# Substitutions in a minibinder against a TetR/AcrR family regulator

The target is a TetR/AcrR family transcriptional regulator from Limosilactobacillus, or one domain of it.

Target sequence: MTSKRNTKTKAKIERAFLQLMEDKGFNQLTVKDITQLAQINRSTFYLNYADKYDLLAKIEAKLFQNIHQILKLDKTNSYFDEASILAVLNYALANHRLVKVLTEGDLASQVESLLKQEIIAIVEEQLHVNFNQDPIVNSPYAREIFASSISAIIILWIKRDFQESVEEIMQILESLRQYSLGQIINEGK

Starting binder: EDLFDLSAAGLSDEQLASILAVNEMPEDENPLFMEYPNKFRKAYYAAAGGNGSADDDDDDDDD

A model of the two together, with the target as the first chain:
Amino acid sequence: MTSKRNTKTKAKIERAFLQLMEDKGFNQLTVKDITQLAQINRSTFYLNYADKYDLLAKIEAKLFQNIHQILKLDKTNSYFDEASILAVLNYALANHRLVKVLTEGDLASQVESLLKQEIIAIVEEQLHVNFNQDPIVNSPYAREIFASSISAIIILWIKRDFQESVEEIMQILESLRQYSLGQIINEGK
Amino acid sequence: EDLFDLSAAGLSDEQLASILAVNEMPEDENPLFMEYPNKFRKAYYAAAGGNGSADDDDDDDDD
């Protein structure tokens, strides 16, 4: 079937891309490097991707799509559902090579910005923030601080080569939630 | 190795099958594949294309 053959070809391209990202980085690698390492024709590459930027975008999209799917598995309305967050952290750790090349390469700031945007979206979806119409609870500053802090912790963990355990990161994230969001939500005391 | 390994996430077999089913949908039938790649590509072209227009050099087929 064409679909199964296309899947094998995409896997070859993705593995070649990861290795080239590790060896020479995004700015230096070329489509020719990818096709030579993947042992495919250039026409085969262009059937799947418009250019290396399209390839990068689709690889990153698949990573975030999986994270999004993991977080949607739990349909409870709990903030920072521990099982879902643990699953996401374990997923990132299991794919540490890919995560590192995406967050430490030439486009690290763009990846960090996209990570922060996704964290904001997740927080807003999970919070169901309509406890009251108090402007402090809906403060864009509170959401910015919370999302920026979460993304900073995760990016630092990646840059430290995942030295801390997933459990240690979970404890840091839980401490952040208690001090930041809990105080803002309880402002009307 | 598999770039998108879900096996270590601690998911049940049913949860894993659900994610894999979505991931194997044709790209034009999966809203996550349609929305995310365009969003990421737009961000990268904006950042890279400001002065360094498509630095994809050497797309020629040398024999």

The site is mostly helical, mixing nonpolar target residues such as L56, I70 and L114 with polar and charged ones such as K58, E60 and Q65. The 63-residue binder has two helices and an aspartate-rich tail, and begins without a reliable placement on the target. Every structure and binding outcome here comes from computation, not experiment. Each mutant is compared with the parent sequence, the best design so far.

## D to F at position 58, D to S at position 62

Both binder aspartates lie in the tail, with no assignable contacts. Predicted binding is essentially unchanged. Trimming the tail's negative charge leaves the binder's placement uncertain.

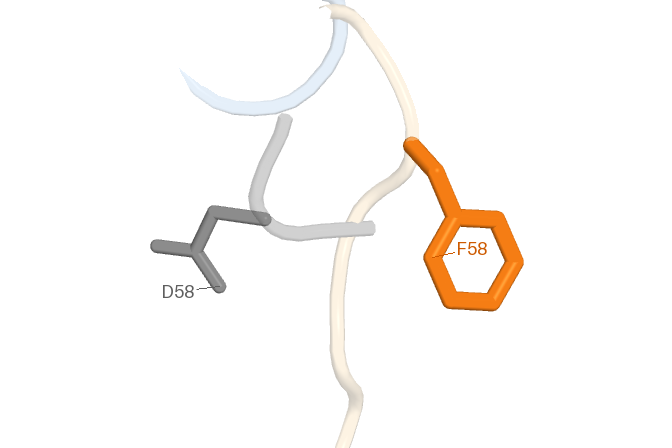
D to F at position 58, with the old binder overlaid on the new pose, the old side chain gray and the new orange; target residues, blue elsewhere, are too distant to draw. Each close-up shows one of several predicted models, with close polar atoms joined by dashes; the text counts only contacts that most of the models share.

## L to H at position 6, I to R at position 19

Binder L6, in the opening loop, and I19, in helix 1, have no known partners. Making them polar is computed to be unfavorable. No dependable pose emerges, so lost hydrophobic packing is only a possible cause.

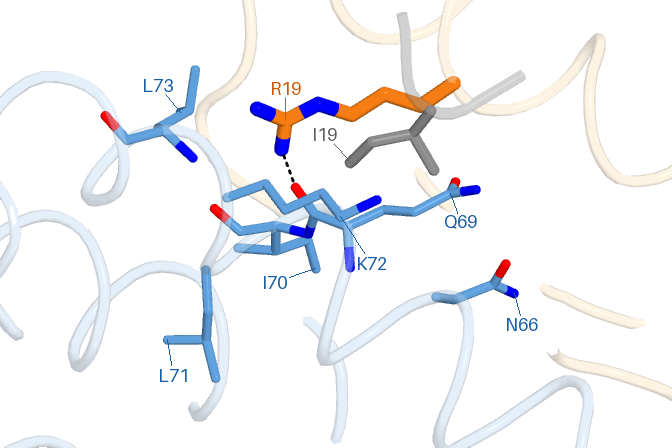
I to R at position 19, near target N66, Q69, I70 and L73.

## R to W at position 41, Y to I at position 45

Neither of these helix 2 residues has defined contacts in the parent sequence. Predicted binding stays about level. Binder W41 rests against target A57 while I45 finds no lasting partner, and neither is kept.

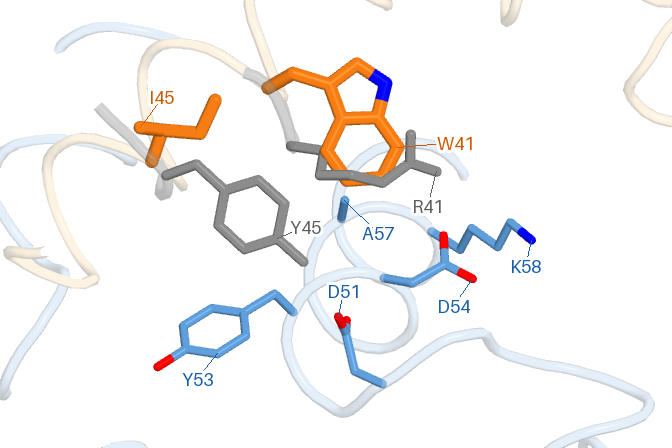
R to W at position 41 and Y to I at position 45, near target Y53, D54 and A57.

## L to P at position 3, F to Q at position 40, D to I at position 56

These substitutions span the opening loop, helix 2 and tail of the unplaced binder. They leave predicted binding much the same and the pose unresolved.

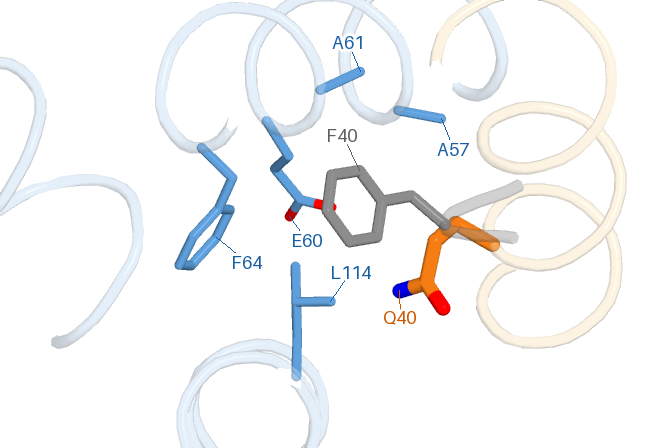
F to Q at position 40, near target E60, F64 and L114.

## L to A at position 6, Y to S at position 36, Y to D at position 44

The binder gives up a loop leucine and two helix 2 tyrosines, their partners unknown. Predicted binding is reduced. Losing so much nonpolar surface may be responsible, but there is no trustworthy pose to check.

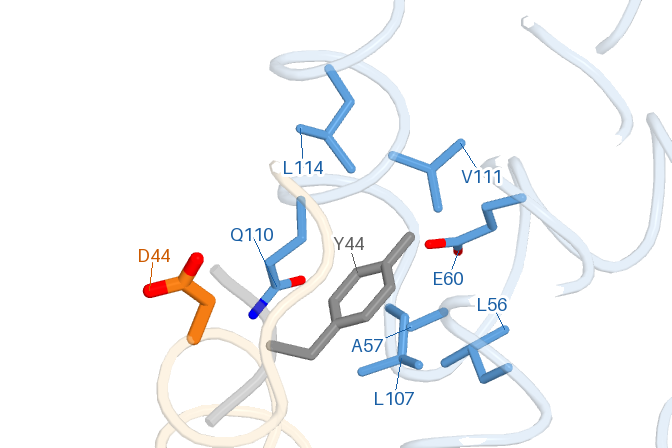
Y to D at position 44, near target L56, E60 and Q110.

## A to S at position 9, Y to M at position 36, A to V at position 48

Binder A9 sits in the opening loop and the others in helix 2, all without established contacts. The combination is computed to be roughly neutral, and the binder remains unplaced.

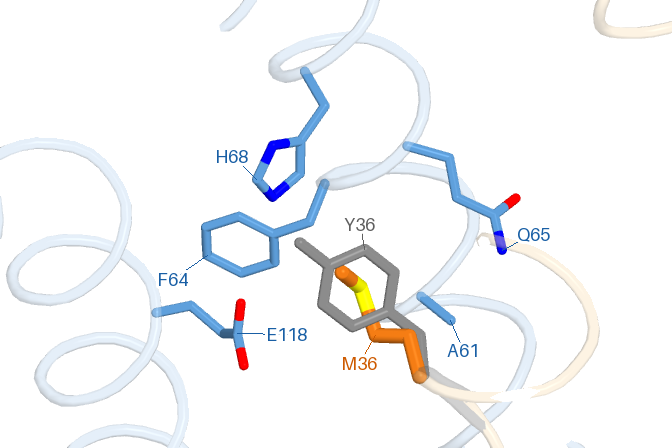
Y to M at position 36, near target F64, H68 and E118.

## L to Y at position 3, D to T at position 5, Q to R at position 15

The opening loop and helix 1, whose contacts are undefined, lose an acid and gain a base. This mutant is computed to be unfavorable. Its uncertain pose offers no explanation.

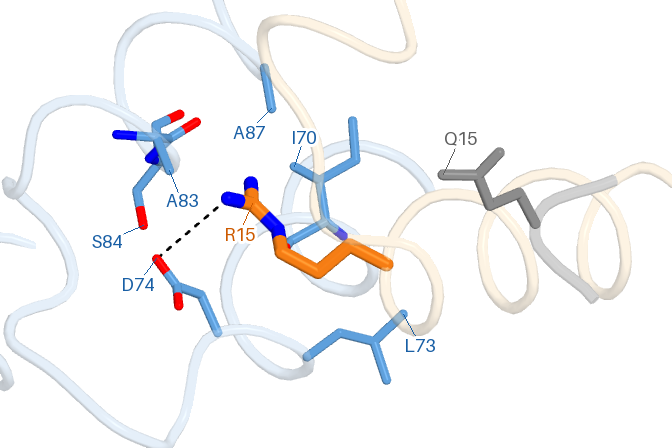
Q to R at position 15, with the old binder overlaid on the new pose, near target L73, D74 and A87.

## Y to F at position 44, D to G at position 58

Binder Y44 in helix 2 loses its hydroxyl and D58 in the tail its side chain; neither has a known partner. Predicted binding hardly moves, and no clear interface forms.

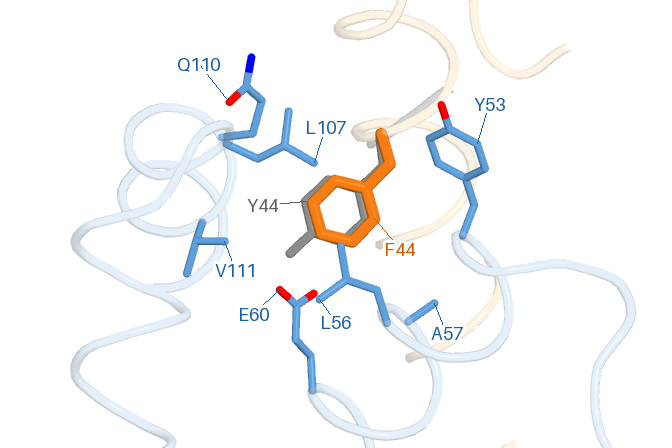
Y to F at position 44, near target Y53, E60 and L107.

## L to Y at position 3, F to W at position 40, D to W at position 56

Larger aromatics replace residues of undetermined contact in the opening loop, helix 2 and tail. Predicted binding is about unchanged. The extra bulk does not settle the pose.

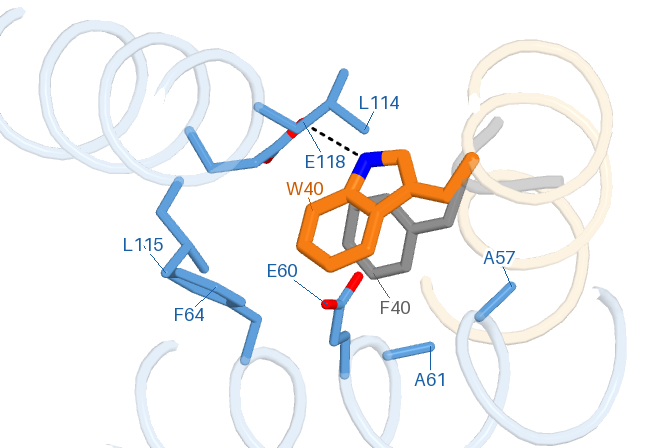
F to W at position 40, near target A57, F64 and L114.

## I to S at position 19, D to N at position 58

In the unplaced parent sequence, helix 1 loses a branched hydrophobe and the tail a charge. Predicted binding is reduced. The pose stays unclear, but both mutants lacking binder I19 fare worse, hinting that it matters, though neither isolates it.

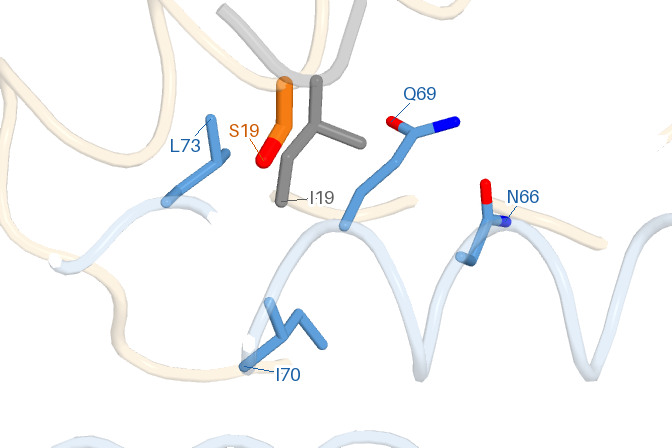
I to S at position 19, near target Q69, I70 and L73.

## D to W at positions 58 and 59

Neighboring tail aspartates with no defined partners become tryptophans. The computed effect is negligible, and the rings provide no reliable anchor.

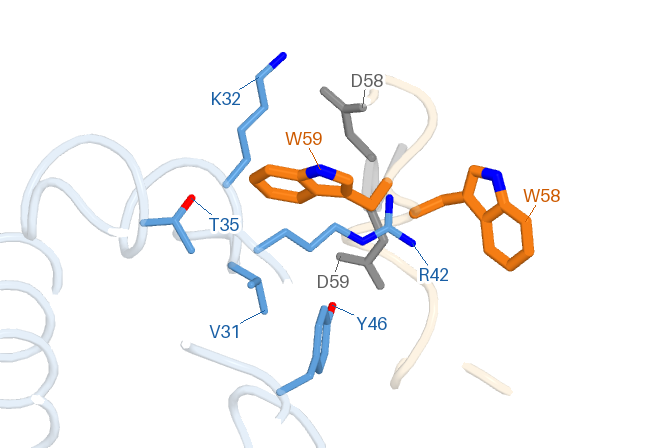
D to W at positions 58 and 59, near target K32, R42 and Y46.

## Y to F at position 45, A to V at position 54

These conservative substitutions fall in helix 2 and the tail, where contacts are undetermined. Predicted binding holds about steady, with the pose still in doubt. The starting design remains the parent sequence.

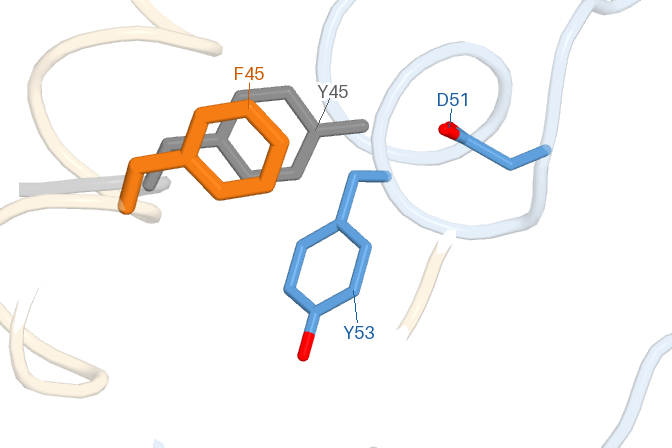
Y to F at position 45, near target D51 and Y53.

## Y to R at position 44, G to L at position 50, D to S at position 62

Binder Y44 lies in helix 2, G50 just beyond it and D62 near the tail's end, none with assignable contacts. Predicted binding is improved, and all three substitutions are carried forward.

The binder now has a defined pose. Its R44 forms a salt bridge with target E60, hydrogen-bonds to Q110, and lies against target Y53, L56, L107 and Q110. Arginine plausibly suits this patch because its long stem covers nonpolar surface while its positive tip meets an acid, a pairing that tyrosine, phenylalanine and aspartate cannot offer. Binder L50 and S62 make no persistent contact, so R44 is the likeliest contributor, though it is not tested alone.

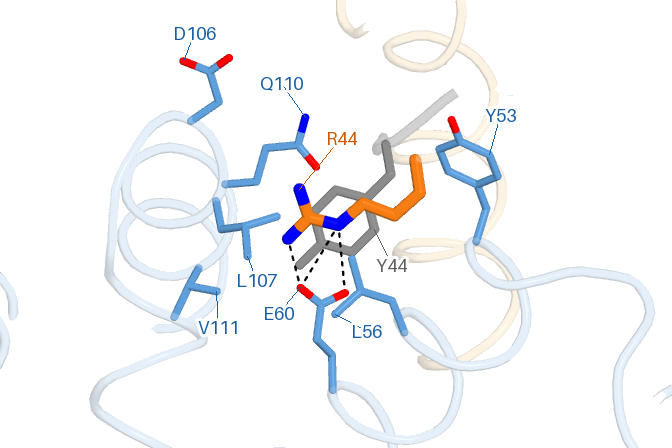
Y to R at position 44, near target Y53, L56, E60, L107 and Q110.

## V to H at position 22, F to M at position 40

Binder V22 in helix 1 touches target Q69, while F40 in helix 2 sits against target A57, E60, A61, F64 and L114. The pair is computed to be unfavorable and is dropped. The pose becomes unreliable again. Histidine may fit poorly where the smaller valine sat, but the two effects cannot be separated here.

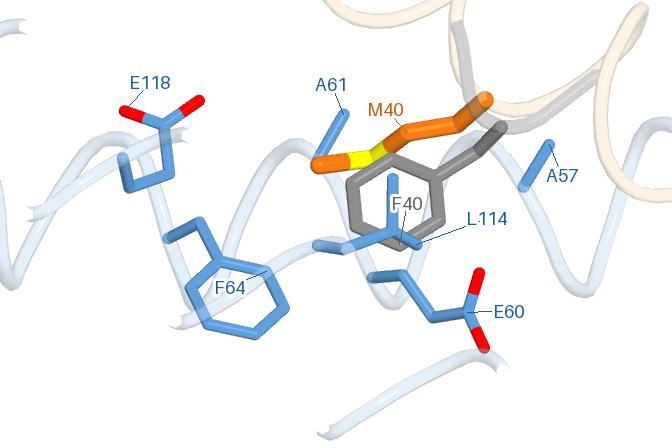
F to M at position 40, near target A57, E60, F64 and L114.

## P to A at position 37, F to M at position 40

In helix 2, binder P37 rests on target A61, and F40 covers the patch around target F64 and L114. Predicted binding is greatly improved, and this mutant becomes the parent sequence.

Binder A37 only grazes target A57, K58 and A61. M40 keeps target A57, E60 and L114, and trades A61 and F64 for Q110. Farther off, binder N23 and N30 gain hydrogen bonds to target Q65, binder E27 gains a salt bridge with target K10, and binder I19 loses touch with target L73.

Proline constrains the backbone, so removing it may let the helix reseat, with flexible methionine adapting to the fit. Since M40 also appears in the preceding unfavorable mutant, it does not guarantee a gain; A37 or the combination may be responsible.

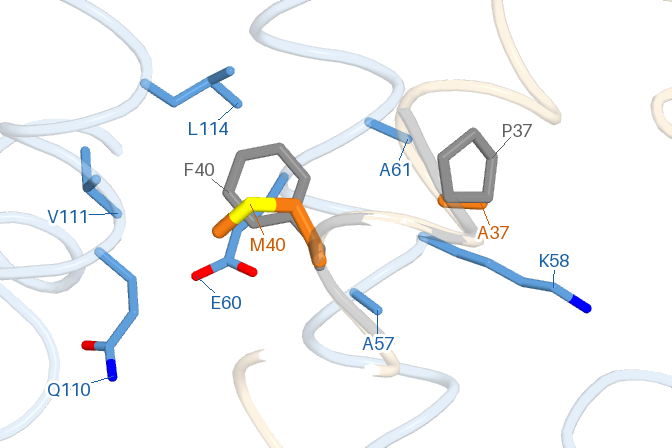
P to A at position 37 and F to M at position 40, near target A57, A61, Q110 and L114.

## L to F at positions 3 and 50, D to E at position 58

Among these loop residues, binder L3 nestles against target E14, R15, L18 and L98, L50 now leans on target Y53, and D58 brushes target Y46. Predicted binding is reduced. Binder F3 loses target L98, and F50 and E58 hold no stable contact. Rigid rings may fit these spots less well than leucine does.

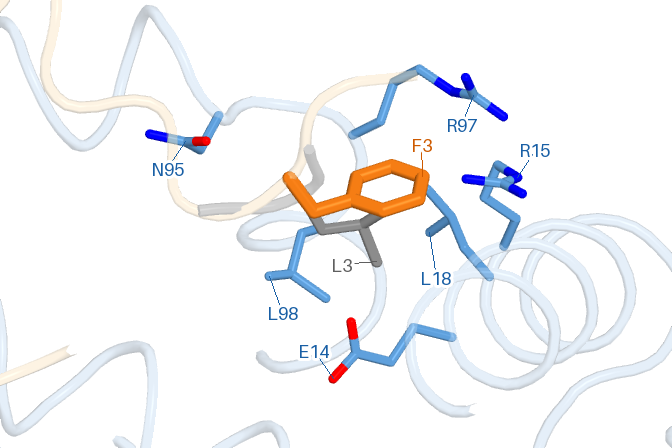
L to F at position 3, near target E14, R15, L18 and L98.

## E to A at position 24, K to R at position 42

Binder E24 in helix 1 and K42 in helix 2 have no regular partner on the target. Predicted binding is essentially unchanged, probably because their replacements also stay out of the interface.

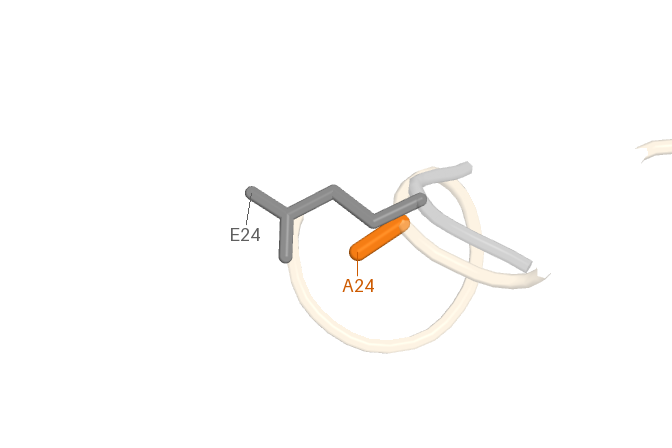
E to A at position 24, with no target residue near enough to draw.

## A to K at position 8, D to F at position 57

Binder A8 in the opening loop skims target N90 and A94, while D57 in the tail has no lasting contact. The pair is computed to be about neutral, and the parent sequence stands. K8 skims the same residues and F57 finds no partner, so neither appears to add useful surface.

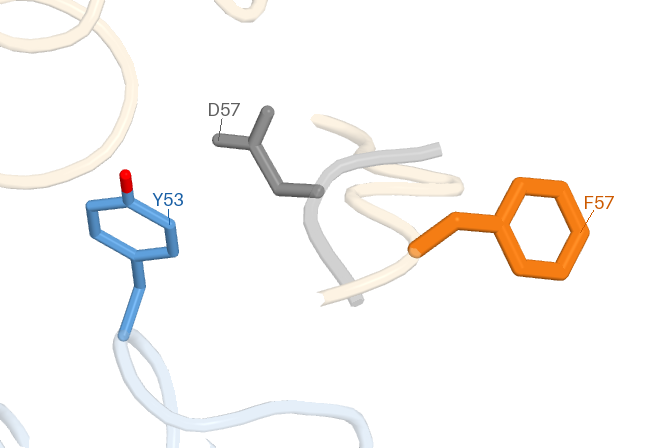
D to F at position 57, near target Y53.

## The resulting design and what the target wants

The best design carries P to A at position 37, F to M at position 40, Y to R at position 44, G to L at position 50 and D to S at position 62. Its predicted binding is far better than at the start, and its interface is modelled with confidence.

Final binder: EDLFDLSAAGLSDEQLASILAVNEMPEDENPLFMEYANKMRKARYAAAGLNGSADDDDDDDSD

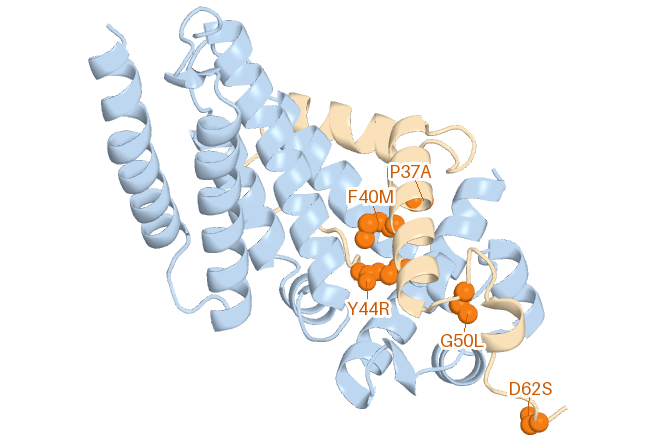
The whole final complex, with the target pale blue, the binder pale orange and the substituted side chains as orange spheres.

Along helix 2, the predictions favor a long, positive arginine at binder position 44, reaching target E60 and Q110, and a small alanine at 37 paired with methionine at 40. Aromatics extend this face: binder F33 lies against target K58 and K62, Y36 hydrogen-bonds to target H68 and E118, and Y45 to target D51. Binder R41 pairs with target D54, and L50 covers target Y53.

Elsewhere, the favored design keeps nonpolar side chains at binder positions 3 and 4 against target L98, at 6 and 19 against target I70, and at 22 against target Q69. Binder N23 and N30 supply hydrogen bonds to target Q65, and E27 an acid for target K10.

With the caution that every mutant combines substitutions, the predictions argue against aspartate at binder position 44, polar residues at 19, histidine at 22, losing leucine at 6, and phenylalanines at 3 and 50 together. Aromatics in the acidic tail bring no predicted gain.